The target is an archaeal THUMP domain-containing protein.

Target sequence: MIRDFNLLATADNYNRSQACSELWMLLRAVGDETPSVDRSPVKGLITARTSLDPQEAIRRLREELHVKRDHFKVLLRVMPIEVRVQTTLEEIKEASRRLASKIPEDEAYRITVEKRRTDLRSMEVIDAVAEGIERRVDLENPDWVLLIQIIGRTTGISVIPPDGLLNVQKERAALPAKGQ

Starting binder sequence: SIKLKSKHPRFGDLVNEIFFKYETEPLTSDWSEDEDGYDIFEIDVLDKVRDPVIQLIKDFGVKAFMWNDGKPVKVN

Computed backbone of the complex, before any changes:
């Protein structure tokens, strides 16, 4: 597992070696000359470190999907990670509070928690994070998503627009059909 | 929340289909394994998509136990 990851990716049919190679090739194709990509302890989840800004990496990968869709074979989601903390309520709360400062005061957010290999309860995480953030919550139509990705003793956190992660299958399905 | 438990080799495909079909990410998700080697997946989704998600699970064709109202049922 890349301990200093700034990207997380999920992959189809749990093929970690193929998923790692695919993400590595794609990151190089979009301008990262020396990406690091490695498996995680969790099936179908891989970690990466890109020299690109992680949200810019998502934008470029989305562009790559639009022009070279056949290069995306097993990757399902690619998620930007802005900070990494130890998996404790206090560290997750504090990091989330700091990142949430980017949310304009008149805009809404929601919290999304994906967790693996932890005994932390999702509602405890959500309650702790929400206590530290003075912004309006809108679960259906947020302007921002506070993304919390727990992987055992390490938690990655981002504050992103609702379309701030790459969903390969969904975004491929929205592309125009060839031959029209 | 919806909780699924399965040993089926295509259980990961079911989970991936849930993430594909819906416009928003689930509010929460948890992936784990129990001591008997079952995969366990638990999600919270928006109320408006809860019944569609349950129907997708029933229609997918993967044997699993499902908890959506506190009592387990066997699907497929």

All structures and binding changes here are computed, not measured, and reflect how a predictive model rates each variant's interface.

## Mutant 1: Thr28 and Trp31

The binder receives serine in place of Thr28 and leucine in place of Trp31, both in its second strand. Thr28 rests against target Ser122, and Trp31 pairs backbone to backbone with target Lys115.

The mutant is a better predicted binder and becomes the working design. Ser28 only grazes target Val113 and Ser122, while Leu31 keeps the backbone bond. Smaller side chains may help the strand settle against the target, but neither mutation can be credited alone.

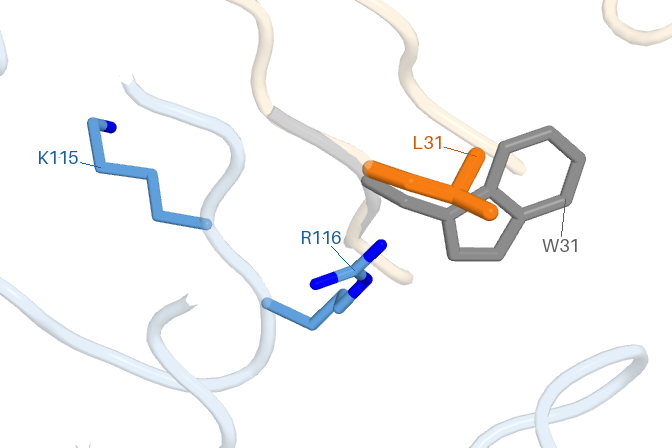
Leucine (orange) in place of binder Trp31 (gray), with target Lys115 and Arg116 (blue). The close-ups each come from a single predicted structure, whose polar contacts are dashed; only those that persist from model to model count as bonds in the text.

## Mutant 2: Pro9 and Glu25

This mutant has glutamate in place of Pro9, in a loop, and aspartate in place of Glu25, in the first helix. The Pro9 backbone hydrogen-bonds to target Tyr14, and Glu25 brushes target Arg110.

It is a poorer predicted binder and is set aside. The new residues make only marginal contact with the same partners, and binder Glu23 loses its salt bridge to target Lys170. Losing that bridge and the Tyr14 bond may explain the decline.

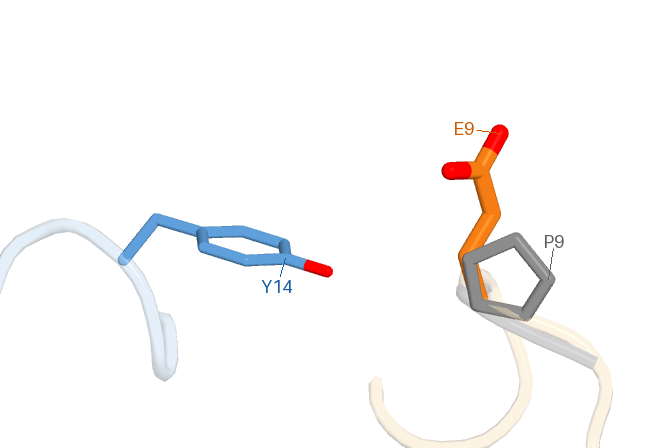
Glutamate in place of binder Pro9, with target Tyr14.

## Mutant 3: Glu23, Thr24 and Asn68

The mutations are glutamine in place of Glu23, alanine in place of Thr24 and aspartate in place of Asn68. In the helix, Glu23 touches target Asn167 and pairs with target Lys170, while the Thr24 backbone bonds to target Arg110. Asn68, in a loop, has no lasting target contact.

The result is a poorer predicted binder, so the working design stands. Gln23 lies against target Leu165 and hydrogen-bonds to Asn167, Ala24 keeps the backbone bond, and Asp68 remains unengaged. Neutral glutamine cannot form a salt bridge, a plausible cost, although the other mutations may contribute.

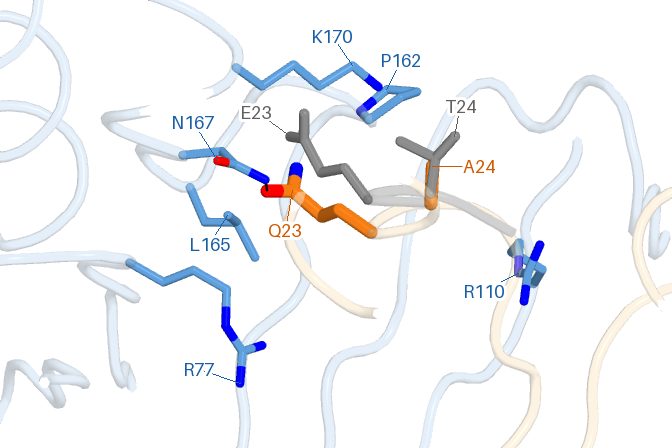
Glutamine and alanine in place of binder Glu23 and Thr24, with target Arg110, Leu165, Asn167 and Lys170.

## Mutant 4: Phe19 and Asp30

Here the binder has tryptophan in place of Phe19 and isoleucine in place of Asp30. Phe19 extends from the helix onto target Arg77 and Glu114, and Asp30 forms a salt bridge from the strand to target Lys115.

This is a far poorer predicted binder and is dropped. The model cannot place it reliably, so its contacts cannot be read. The larger ring may not fit, the lost charge may matter, or both.

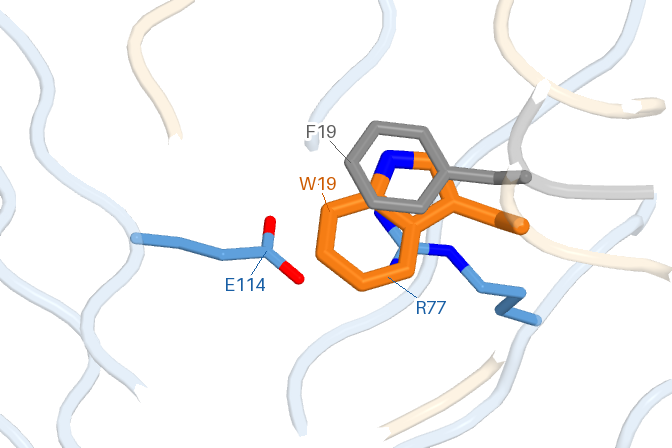
Tryptophan in place of binder Phe19, with target Arg77 and Glu114.

## Mutant 5: Phe19 and Ser29

Arginine in place of Phe19 removes the ring lying on target Arg77 and Glu114. It comes with valine in place of Ser29, whose backbone pairs with target Val113 and Lys115.

Together they give a far poorer predicted binder, and neither is kept. Arg19 forms a salt bridge with target Glu114 but sits near the positive Arg77, and binder Glu23 loses its bridge to target Lys170. Val29 preserves the pairing and touches target Glu114. Repulsion is a likely cause, since a charge at position 19 meets target charges of both signs.

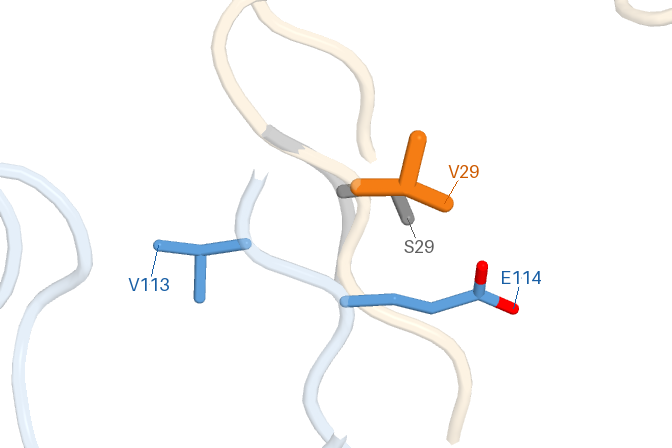
Valine in place of binder Ser29, with target Val113 and Glu114.

## Mutant 6: Glu23, Asp30 and Glu33

This mutant carries lysine in place of Glu23, glutamate in place of Asp30 and aspartate in place of Glu33. Glu23 and Asp30 form salt bridges with target Lys170 and Lys115 respectively, and Glu33, in the strand, just reaches target Lys43.

A far poorer predicted binder results and is discarded. Glu30 keeps its bridge and Asp33 makes one with target Lys43, but Lys23 finds no stable partner. Contacts also shift along the binder's loops. The charge reversal is the likeliest cause, because it turns attraction to target Lys170 into repulsion.

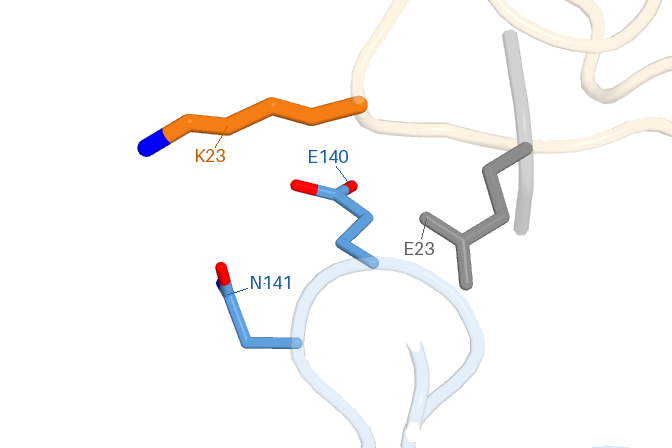
Lysine in place of binder Glu23, with the old binder overlaid on the new pose beside target Glu140 and Asn141.

## Mutant 7: Pro26, Leu31 and Lys48

The binder takes isoleucine in place of Pro26, arginine in place of Leu31 and serine in place of Lys48. The backbones of Pro26, just before the second strand, and Leu31 bond to target Arg110 and Lys115 respectively. Lys48, in a loop, skims target Glu140.

The combination is a better predicted binder and becomes the working design. Both backbone bonds persist, and Ser48 has no regular partner. Binder Glu23 switches its salt bridge from target Lys170 to Arg77 and gains contact with Leu165, while binder Asp39 loses its bridge to target Lys43. The benefit may be indirect, arising from a better-seated helix, and cannot be assigned to one mutation.

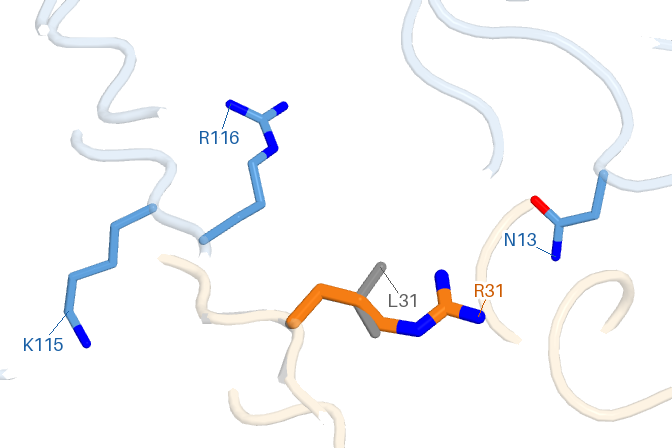
Arginine in place of binder Leu31, with target Asn13, Lys115 and Arg116.

## Mutant 8: Phe19 and Glu23

The helix receives tyrosine in place of Phe19 and glutamine in place of Glu23. Phe19 lies on target Arg77 and Glu114, and Glu23 engages target Arg77, Leu165 and Asn167.

The mutant is about as good a predicted binder, and the working design is retained. Tyr19 keeps the ring contacts and hydrogen-bonds to target Glu114, while Gln23 holds target Arg77 through a hydrogen bond. These bonds may offset the lost salt bridge.

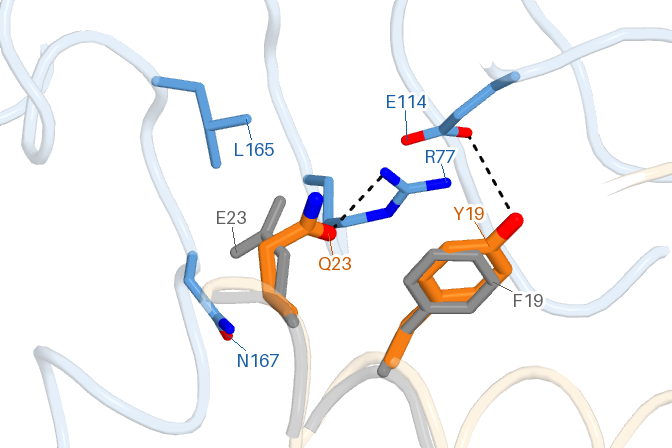
Tyrosine and glutamine in place of binder Phe19 and Glu23, with target Arg77, Glu114, Leu165 and Asn167.

## Mutant 9: Pro9, Phe20 and Ser29

The mutations are glutamate in place of Pro9, asparagine in place of Phe20 and valine in place of Ser29. Pro9 now lacks a consistent contact, the helical Phe20 leans on target Gln169 and Lys170, and Ser29 pairs with the target strand.

Predicted binding is essentially unchanged, and none is adopted. Glu9 stays unengaged, Asn20 hydrogen-bonds to target Asn167 and Gln169, and Val29 touches target Glu114. Polar bonds apparently can substitute for the ring at position 20. Tolerance of valine here also points toward Arg19 as the problem in mutant 5.

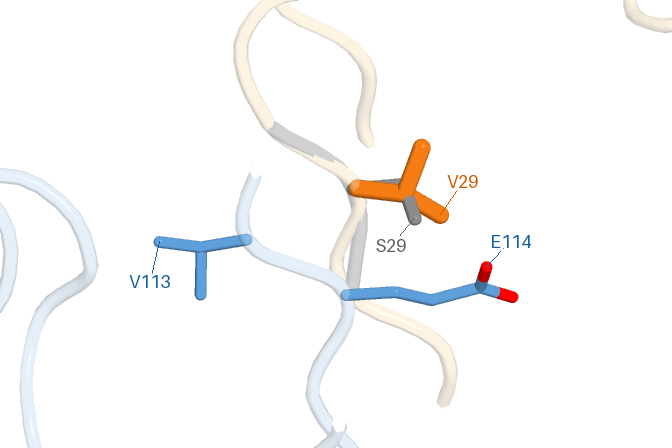
Valine in place of binder Ser29, with target Val113 and Glu114.

## Mutant 10: Ser28 and Ser29

The strand takes asparagine in place of Ser28, which touches target Val113, and tryptophan in place of Ser29, which pairs with target Val113 and Lys115.

This makes a poorer predicted binder, which is not kept. Asn28 also reaches target Ser122, and Trp29 adds contacts with target Glu114 and Arg116. However, binder Phe19 leaves target Glu114 and binder Ile26 loses its bond to target Arg110, suggesting that the added bulk displaces existing interactions.

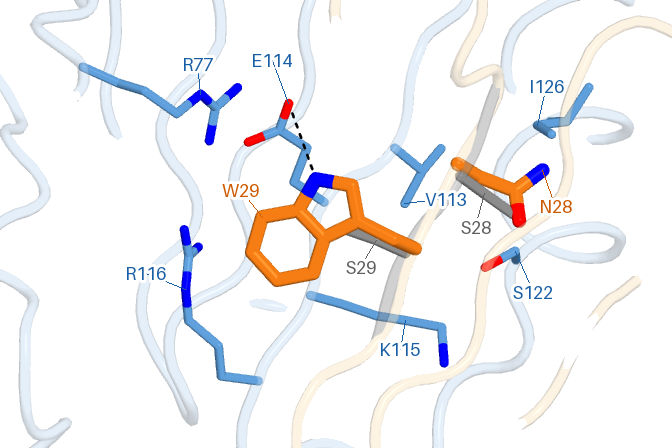
Asparagine and tryptophan in place of binder Ser28 and Ser29, with target Val113, Glu114, Arg116 and Ser122.

## Mutant 11: Phe19 and Ser28

Next come aspartate in place of Phe19, the ring on target Arg77 and Glu114, and tryptophan in place of Ser28, beside target Val113.

The mutant is a poorer predicted binder and is set aside. Asp19 pairs with target Arg77 but lies near the negative Glu114, and binder Glu23 loses its own bridge to that arginine. Trp28 spreads over target Val113, Ser122 and Ile126. The charge conflict mirrors that of Arg19 and may be responsible, though the tryptophan could share the blame.

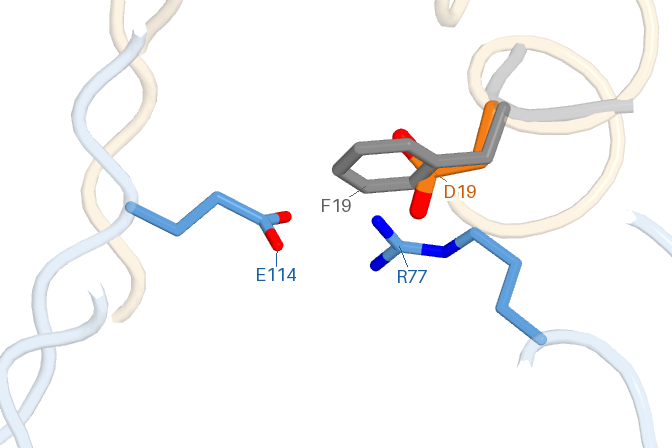
Aspartate in place of binder Phe19, with target Arg77 and Glu114.

## Mutant 12: Glu23 and Arg31

This mutant has tryptophan in place of Glu23, the salt-bridge partner of target Arg77, and glycine in place of Arg31, whose backbone bonds to target Lys115.

The working design stays, as this is a poorer predicted binder. Trp23 lies against target Thr112, Leu147 and Leu165, and Gly31 keeps the backbone bond. The new packing probably fails to replace glutamate's polar bonds, and glycine may loosen the strand.

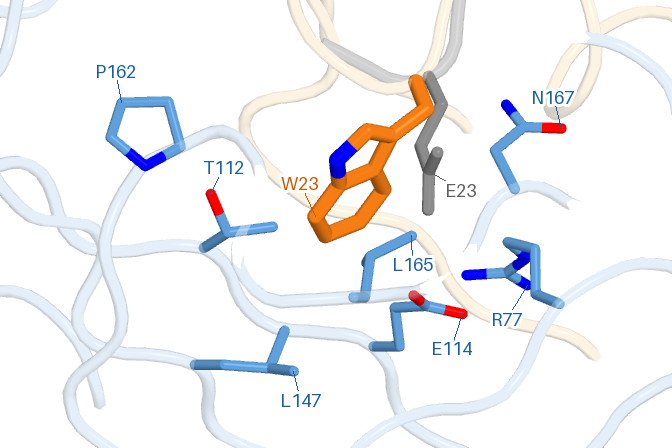
Tryptophan in place of binder Glu23, with target Arg77, Thr112, Leu147 and Leu165.

## Mutant 13: Glu25, Ser29 and Arg31

The binder receives arginine in place of Glu25, glutamate in place of Ser29 and tryptophan in place of Arg31. Glu25 lightly contacts target Arg110, and the other two pair with the target strand.

The outcome is a far poorer predicted binder, and all three are dropped. Arg25 bonds to the backbone of target Glu140, and Trp31 rests on target Arg116. Glu29 forms a salt bridge with that arginine but approaches target Glu114, which loses contact with binder Phe19. Strand pairing survives, so repulsion or crowding around it may be at fault.

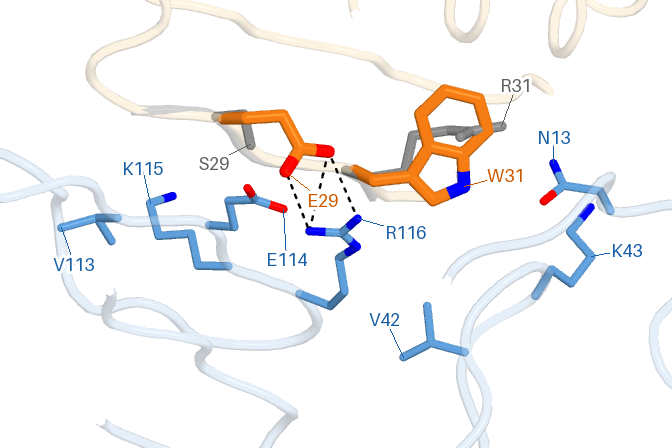
Glutamate and tryptophan in place of binder Ser29 and Arg31, with target Val113, Glu114, Lys115 and Arg116.

## Mutant 14: Asp13 and Glu25

The helix takes histidine in place of Asp13, which sits near the like-charged target Asp12, and tryptophan in place of Glu25, at the edge of target Arg110.

It is a poorer predicted binder and is not carried forward. His13 removes the acidic pairing and touches target Tyr14, while Trp25 scarcely meets target Arg110. These contacts do not explain the decline.

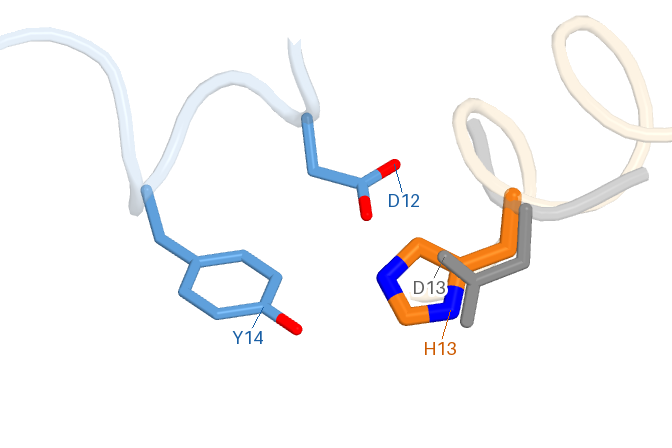
Histidine in place of binder Asp13, with target Asp12 and Tyr14.

## Mutant 15: Pro9, Asn16 and Ser28

The mutations are lysine in place of Pro9, tyrosine in place of Asn16 and aspartate in place of Ser28. Pro9 is unengaged, the helical Asn16 touches target Leu76, and Ser28 touches target Val113.

They yield a far poorer predicted binder, which is discarded. Lys9 stays free, Tyr16 remains on target Leu76, and Asp28 adds a hydrogen bond to target Ser122. Yet binder Phe19, Glu23 and Ile26 lose their polar links to target Asn167, Arg77 and Arg110 respectively. The larger side chains may push the helix out of position.

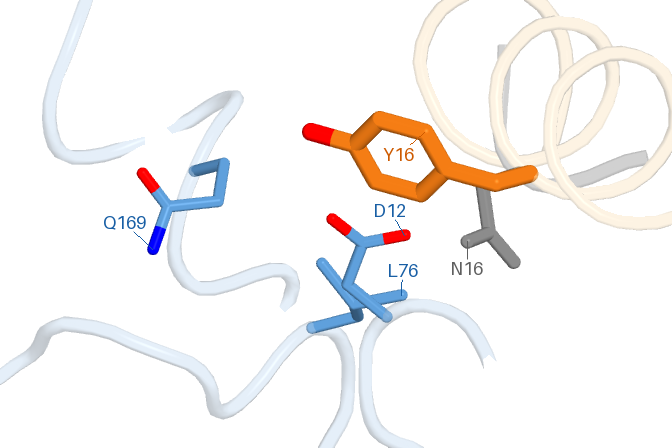
Tyrosine in place of binder Asn16, with target Asp12, Leu76 and Gln169.

## What the predictions favor

The best design is mutant 7, a far better predicted binder than the start, from which it differs by Ile26, Ser28, Arg31 and Ser48.

Final binder sequence: SIKLKSKHPRFGDLVNEIFFKYETEILSSDRSEDEDGYDIFEIDVLDSVRDPVIQLIKDFGVKAFMWNDGKPVKVN

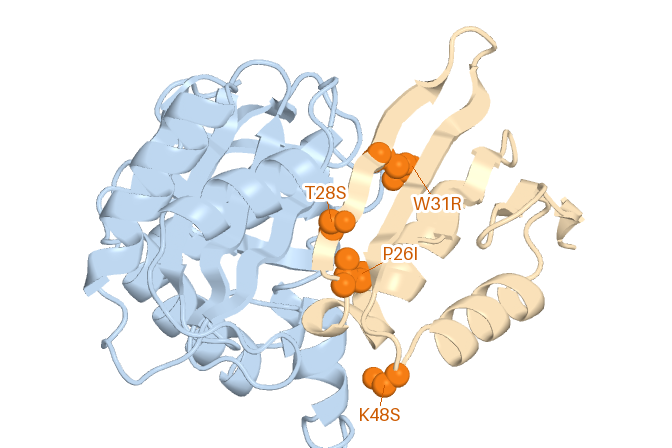
The final complex, with the target pale blue, the binder pale orange and side chains that differ from the start as orange spheres.

The predictions favor a binder strand whose backbone, at positions 27, 29 and 31, pairs with target Val113 and Lys115. Around it, binder Asp30 complements target Lys115, binder Leu27 and Leu46 cover target Leu139, and the backbone at 24 and 26 holds target Arg110. Small, neutral side chains appear to suit positions 28 and 29, with serine at both or valine at 29. Leucine and then arginine at 31 accompany the predicted gains.

On the helix, the predictions favor a neutral, single aromatic ring at 19, over target Arg77 and Glu114. Position 23 appears best served by glutamate, with glutamine tolerated alongside Tyr19, while position 20 can accept phenylalanine or asparagine.

They disfavor either charge or tryptophan at 19, lysine or tryptophan at 23, and bulky or acidic residues at 28 and 29. Every mutant replacing Glu25 is also a poorer predicted binder, for no clear structural reason. Because the mutations always come in groups, these preferences are inferences, but they share a pattern: a new contact seldom helps predicted binding when the established helix contacts are given up for it.